The target is the pyridoxamine 5-phosphate oxidase-related FMN-binding protein from Desulfovibrionaceae.

Target sequence: MLETIRTLILSNDTCALATASDNQPHCSLMSYLPSADVGELYLLTSRSTKKYRNCLRNPSVSLLIDTRSRNANSAWAVSALTLEGESRQPATNEERERIKQEMVERLPHLARLAGHPDSEVLIVRLRSALLLDGVENSHFEAL

Starting minibinder sequence: SERRRELIETLKSIIAYFKGKDEEFVRYVEGILRRAERGEDASRSELERILRNAEEAKRRSGLDDDVLELYIKEIKEFIS

A model of the two together, with the target as the first chain:
């Protein structure tokens, strides 16, 4: 089951990101790139956004990876993967620029945003996963 | 020109964004990109078509999407 979760993370590049501050949730569509060991997800946003301000006030985040559109050729009907984690900013400018470069290489549509002076990387340390497998099955893993 | 060079980079990013999502639109923008790479200007009507598609995509999703917002802003600047 842990390997299935890792494979789903590695085989997708889009999620819905949920952030919250002052009991007010916010949802946004995000591209992501997993770290080499799949322990973290990298995301790219703008410092002027509500999602960024939410992360500064509250590092707890949730991410939904909807696998239905990518399961057309699979006999196994995996419906969704929910990830829980904690966000942080890059510790150094070197880490920030390295992550941006990796993200643009793998996700070329991020090139204009990555070059924007207001852009910022969010790093999400993954803590748990819930895999919804069809209608009746769910699988929880601490990460 | 630098303006055309900036447009080419924006068009490349738009194509990458819509690949796998709206292939007819991708083919439309690819035609414009090929002409821009040959030094031909995009017409105002072509840029307005791109803008309308991006704004419709934003409306349909109903979700915050920083990349799509940036594309809309940049295309508006090229039209102006």
């Amino acid at each position: 089951m842990l390997e299935t979760i890792r494979t789903l993370i590695l085989s997708n590049d889009t999620c819905a990101l949920a952030t919250a501050s002052d009991n007010q949730p916010h949802c946004s569509l995000m591209s992501y790139l997993p770290s080499a060991d799949v322990g973290e997800l990298y995301l790219l946003t703008s410092r002027s956004t509500k999602k960024y301000r939410n992360c500064l006030r509250n590092p707890s985040v949730s991410l939904l990876i909807d696998t239905r559109s990518r399961n057309a050729n699979s006999a196994w009907a995996v419906s969704a993967l929910t990830l829980e984690g904690e966000s942080r900013q890059p510790a150094t400018n070197e880490e920030r620029e390295r992550i941006k470069q990796e993200m643009v290489e793998r996700l070329p549509h991020l090139a204009r945003l990555a070059g924007h002076p207001d852009s910022e990387v969010l790093i999400v340390r993954l803590r748990s996963a819930l895999l919804l497998d069809g209608v009746e099955n769910s699988h929880f893993e601490a990460l | 020109s630098e303006r055309r060079r900036e447009l080419i980079e924006t068009l490349k990013s738009i194509i990458a964004y819509f690949k796998g999502k709206d292939e007819e639109f991708v083919r439309y923008v690819e035609g414009i990109l090929r002409r821009a790479e040959r030094g031909e200007d995009a017409s105002r009507s072509e840029l307005e078509r791109i803008l309308r598609n991006a704004e419709e995509a934003k409306r349909r999703s109903g979700l915050d999407d920083d990349v799509l917002e940036l594309y809309i802003k940049e295309i508006k600047e090229f039209i102006s």

All structures and binding outcomes here are computed predictions, not experimental measurements.

What happens when the binder takes D64F in a loop and E74D in helix 4? The mutant scores below the starting design, which stays. Phe64 keeps a backbone hydrogen bond with target Leu29 and meets target Thr49, but gives up packing against target His26 and Ser28 and a salt bridge to target Lys51. The shorter Asp74 still pairs with target Arg112 but no longer lies against it. Either substitution could be responsible.

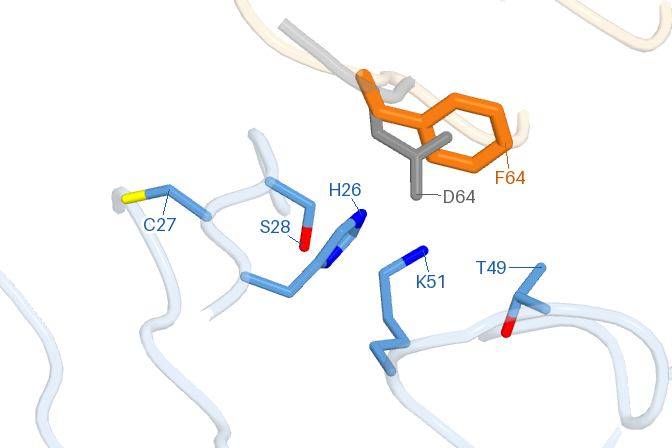
D64F, with the old side chain in gray, the new in orange, and target residues including His26, Ser28, Thr49 and Lys51 in blue. Here and below, any dashes link polar atoms that lie close in one sampled model; the discussion ignores those that don't recur across predictions.

Does moving a side-chain branch in helix 4, with L70I, matter? The mutant scores about level with the start and is not kept. Ile70 holds on to target Leu113 and trades target Arg112 for His116, while binder Asp66 gains contact with Leu113, apparently an even exchange.

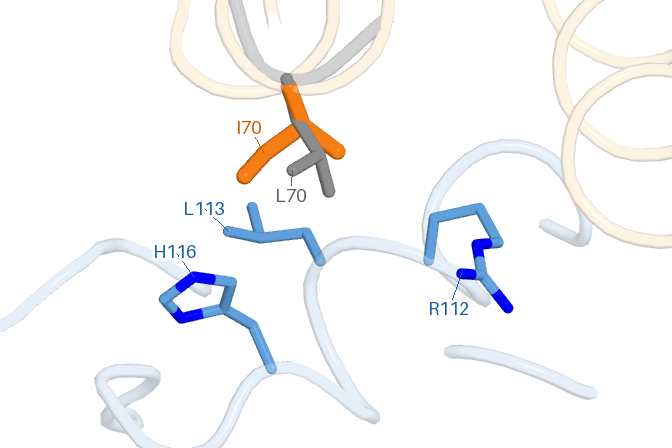
L70I beside target Arg112, Leu113 and His116.

What about V67S and Y71F together in helix 4? The calculation favors this pair, making it the best design so far. Val67 rested against target His109, and Tyr71 hydrogen-bonded to that residue's backbone. Now both replacements only graze it, with Ser67 also brushing target Leu110 and Leu113. These lighter contacts do not explain the gain.

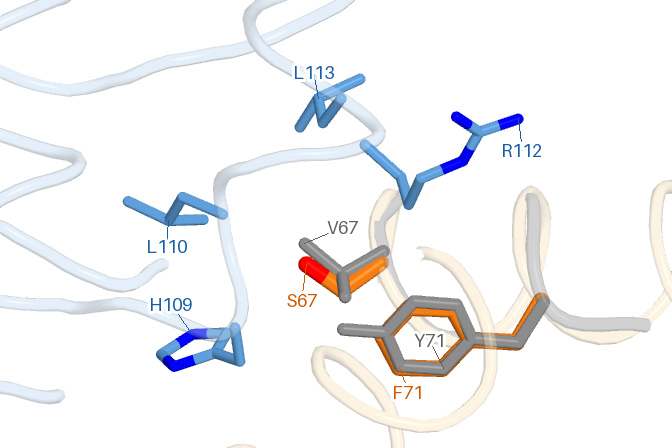
V67S and Y71F with target His109, Leu110, Arg112 and Leu113.

How does the design respond to S13D in helix 1 with K73R in helix 4? It scores far below the best design so far. Binder Ser13 sat against target His109 and binder Lys73 just reached target His116, but the mutant cannot be placed reliably. A charge at the close-fitting position 13 may be costly, though neither substitution is tested alone.

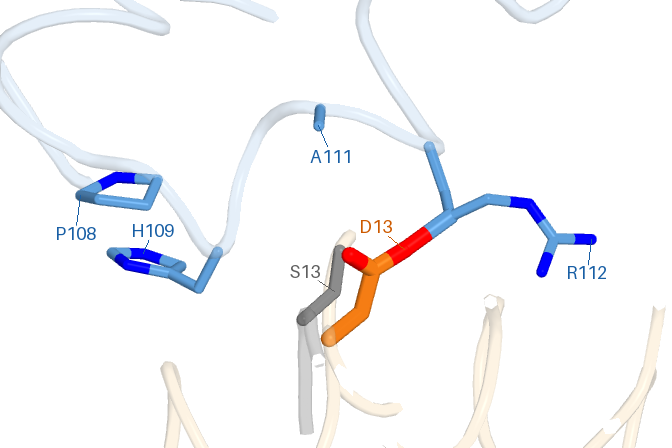
S13D near target Pro108, His109 and Arg112.

What does a charge in the loop do, with L63E? The mutant is predicted to bind more weakly. Leu63 nestled against target Cys27 and Leu29, whereas Glu63 finds no lasting partner, suggesting that this patch suits a hydrophobic side chain. A new contact between binder Asp66 and target Leu113 does not compensate.

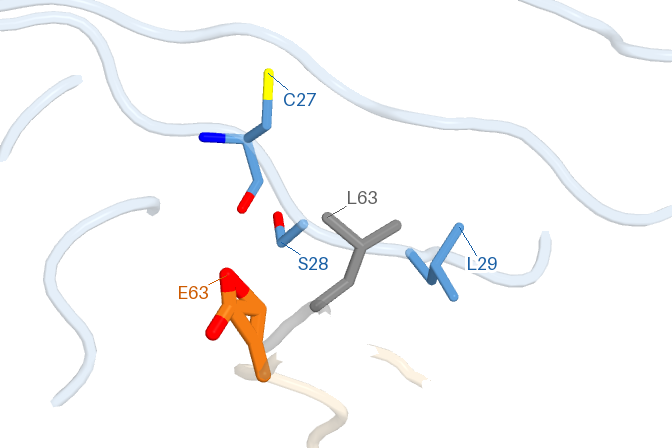
L63E beside target Cys27, Ser28 and Leu29.

And if D66Q removes a charge from helix 4? The calculation strongly disfavors it. Gln66 keeps the hydrogen bond to target Thr45 and adds others to the backbone of target Leu44 and Ser46, but the salt bridge with target Lys51 becomes mere packing. Binder Asp64 also loses a hydrogen bond to target His26. Neutral hydrogen bonds seem a poor replacement for this charge pair.

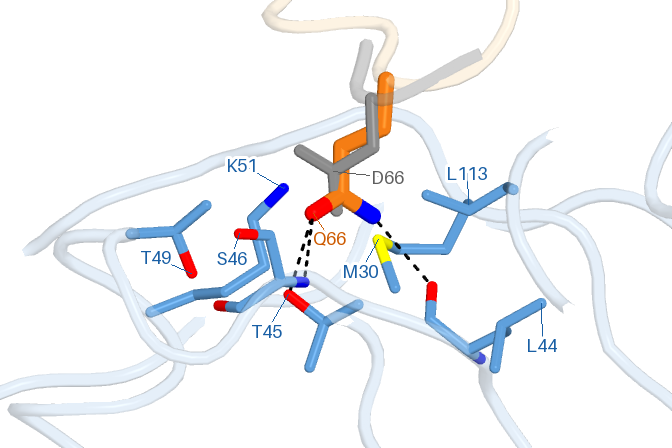
D66Q among target Leu44, Thr45, Ser46 and Lys51.

Where do S13E and S67D, in helices 1 and 4, leave the design? It scores far below the best design so far, with no dependable binding geometry. Both serines lay near target His109, and Ser67 also skimmed target Leu110 and Leu113. Carboxylates may be hard to accommodate in these partly nonpolar surroundings.

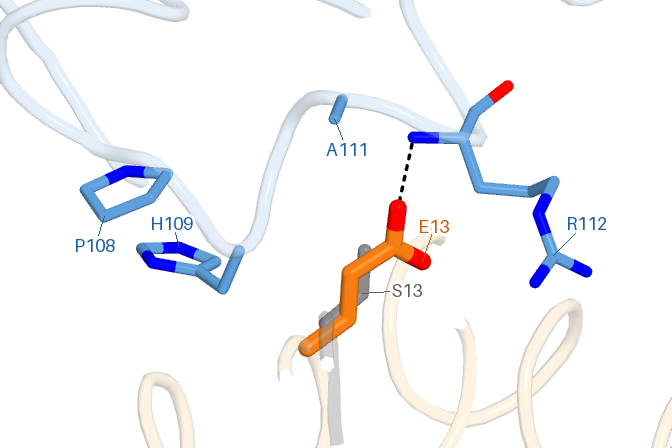
S13E near target Pro108, His109 and Arg112.

How does the loop take a change of shape, L63I? This mutant scores below the best design so far. Ile63 retains the leucine's contacts with target Cys27 and Leu29 and adds Ser28, so lost contacts are not the explanation. Perhaps branching next to the backbone suits this loop less well.

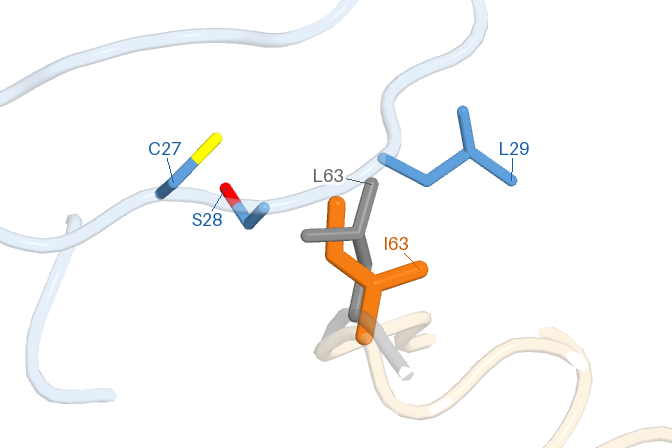
L63I beside target Cys27, Ser28 and Leu29.

What follows from pairing Y17Q in helix 1 with D66L in helix 4? Predicted binding is much weaker, and the model finds no convincing complex. The pair removes both the ring that leaned on target His109 and the carboxylate that engaged target Thr45 and Lys51. The second loss echoes D66Q, but the first may contribute too.

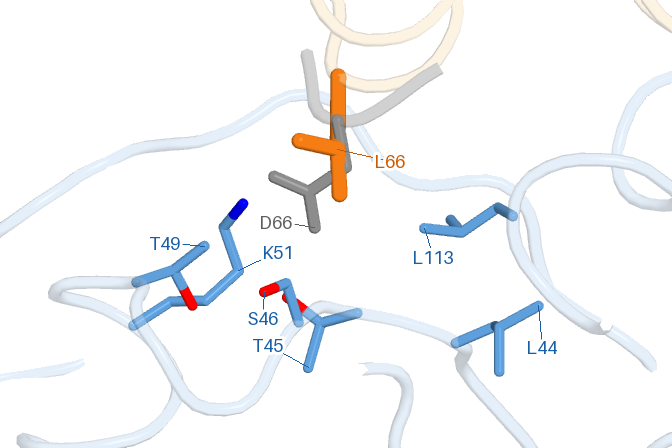
D66L laid onto the earlier design's pose, near target Thr45, Lys51 and Leu113.

What if S13A in helix 1 accompanies L70I in helix 4? The mutant is predicted to bind more tightly, and both substitutions are carried forward. Ala13 touches target His109 as serine did, Ile70 keeps target Arg112 while exchanging Leu113 for His116, and binder Glu74 gains packing against that arginine. L70I alone was neutral, hinting that shedding the serine hydroxyl helps, but that comparison used a different background.

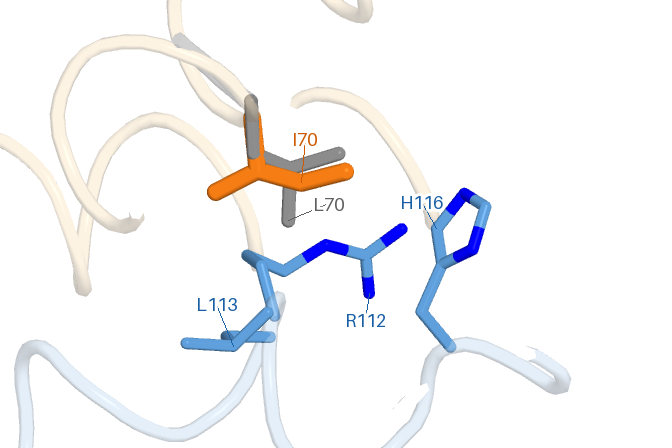
L70I with target Arg112, Leu113 and His116.

How does an amide compare with an acid in helix 4, through E74Q? The calculation disfavors it. Gln74 still lies along target Arg112, but a hydrogen bond replaces the salt bridge. With side-chain length nearly unchanged, the missing charge is the likely cause.

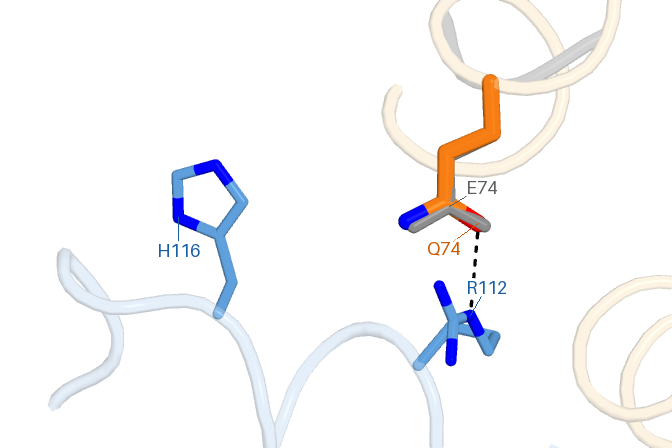
E74Q next to target Arg112 and His116.

What comes of A13N in helix 1 with S67T in helix 4? The mutant scores far below the best design so far and has no trustworthy placement. Ala13 fitted against target His109, while Ser67 lightly met target His109 and Leu110. Every mutant so far that enlarges position 13 beyond serine fares badly, which suggests crowding, although each carries a second substitution.

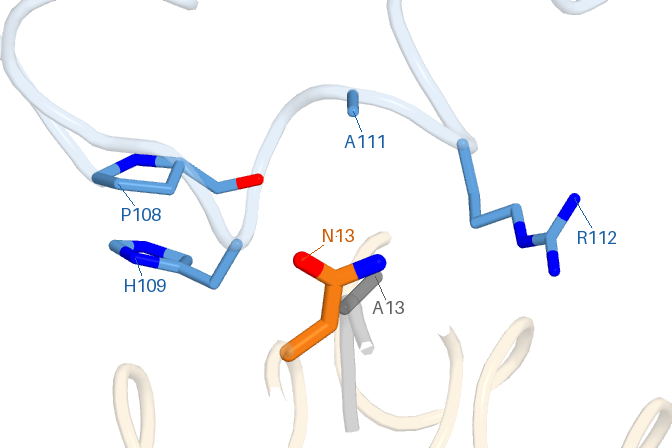
A13N near target Pro108, His109 and Arg112.

What does an aromatic ring bring to helix 4, with D66Y? Binding is predicted to be far weaker. Asp66 hydrogen-bonded to target Thr45 and paired with target Lys51, and with tyrosine no reliable complex emerges. Like the glutamine and leucine mutants, this points to a site suited to a short, negative side chain.

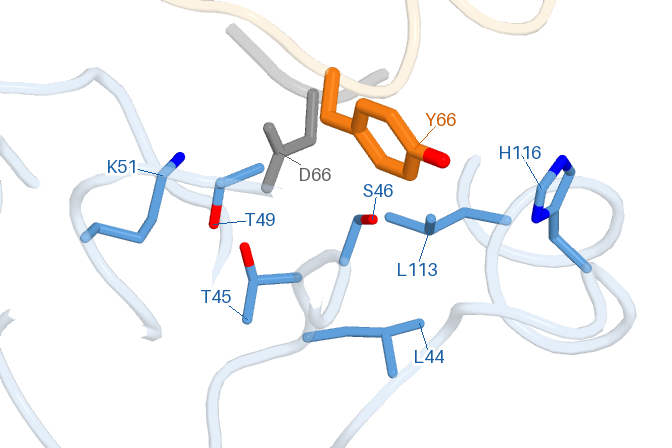
D66Y among target Thr45, Lys51, Leu113 and His116.

And if S67V returns a helix 4 position to its starting residue? The mutant scores above the best design so far and replaces it. Where serine only grazed target His109 and Leu110, valine settles against the histidine, plausibly filling the space better. Binder Leu63 gains target Ser28, and binder Asp66 shifts its packing from target Thr45 to Leu113. The earlier gain from V67S with Y71F may therefore have come from Phe71, though the background has since changed.

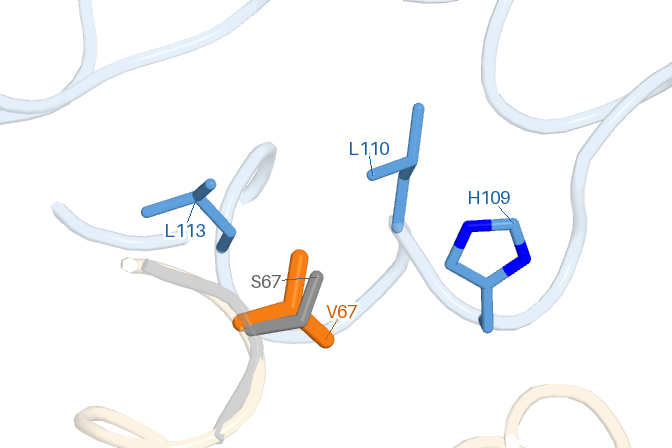
S67V beside target His109, Leu110 and Leu113.

How do A16L in helix 1 and F71Y in helix 4 fare? They are strongly disfavored by the calculation. Leu16 touches target Pro108 and His109 as alanine did, while Tyr71 regains its hydrogen bond to the His109 backbone and presses on target Arg112. Binder Thr10, however, loses its hydrogen bond to that arginine. Added bulk at either position may nudge helix 1 out of place.

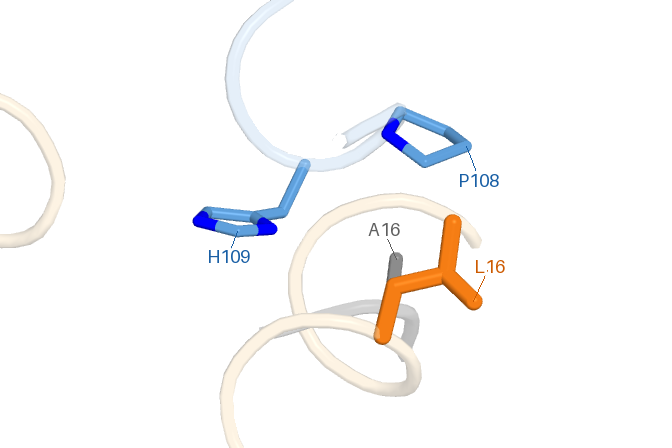
A16L against target Pro108 and His109.

What about smaller side chains in those helices, with T10S and F71N? This mutant is predicted to bind much more weakly. Ser10 only brushes target Arg112, where threonine made a hydrogen bond, and Asn71 loses the ring's faint contact with target His109. Binder Ala13, Ala16 and Leu63 lose packing against target His109, Pro108 and Cys27, respectively, although binder Asp66 regains it against target Thr45. The interface seems to loosen broadly, and either substitution could be the cause.

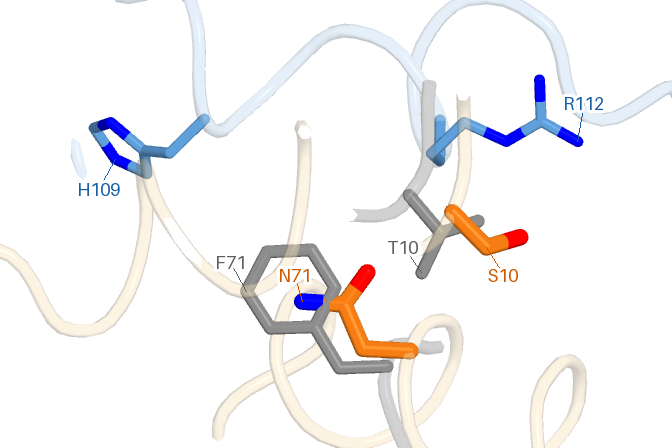
T10S and F71N with target His109 and Arg112.

What does Y17L do by itself in helix 1? It scores far below the best design so far and is dropped. Tyr17 lay against target His109, and with leucine the binder has no well-defined position on the target. Together with the mutant containing Y17Q, this suggests that a broad aromatic face suits the histidine.

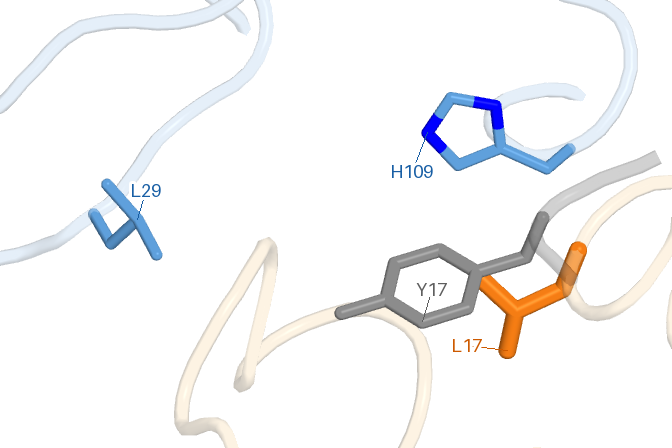
Y17L near target Leu29 and His109.

The best design overall carries S13A, L70I and Y71F. It scores far above the start, and its interface is predicted with confidence.

Final sequence: SERRRELIETLKAIIAYFKGKDEEFVRYVEGILRRAERGEDASRSELERILRNAEEAKRRSGLDDDVLEIFIKEIKEFIS

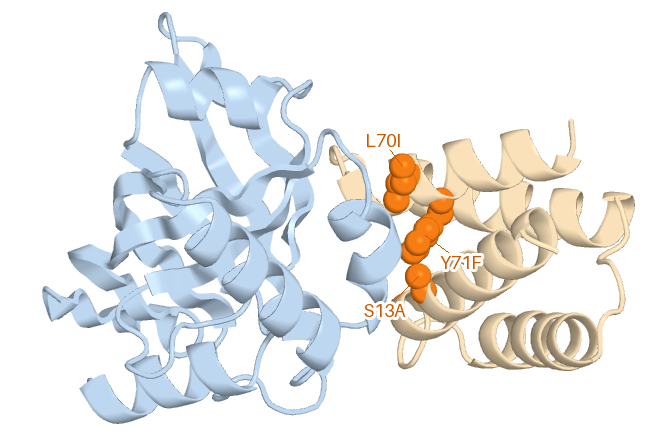
The final complex, with the target pale blue, the binder pale orange, and the side chains that differ from the start as orange spheres.

So what does this target want from a binder? The predictions favor acids facing its basic residues: Asp66 at target Lys51 and Thr45, and Glu74 at target Arg112, which binder Glu6 and Thr10 also engage. In the binder's loop, they favor Leu63 against the target strand from Cys27 to Leu29, and probably Asp64 as another partner for target Lys51. Around target His109, they favor the binder's aromatic Tyr17 and compact, nonpolar Val67. The small Ala13 and Ala16 and the hydrophobic Ile70 and Phe71 also belong to the favored design, though their support comes only from paired substitutions.

The calculations argue against neutralizing binder positions 66 or 74, putting a charge or a beta branch at 63, and removing the ring at 17. Less certainly, they argue against bulk at 13 or 16 and acids at 13 or 67. Extra contacts alone do not ensure tighter predicted binding, especially when they cost a salt bridge.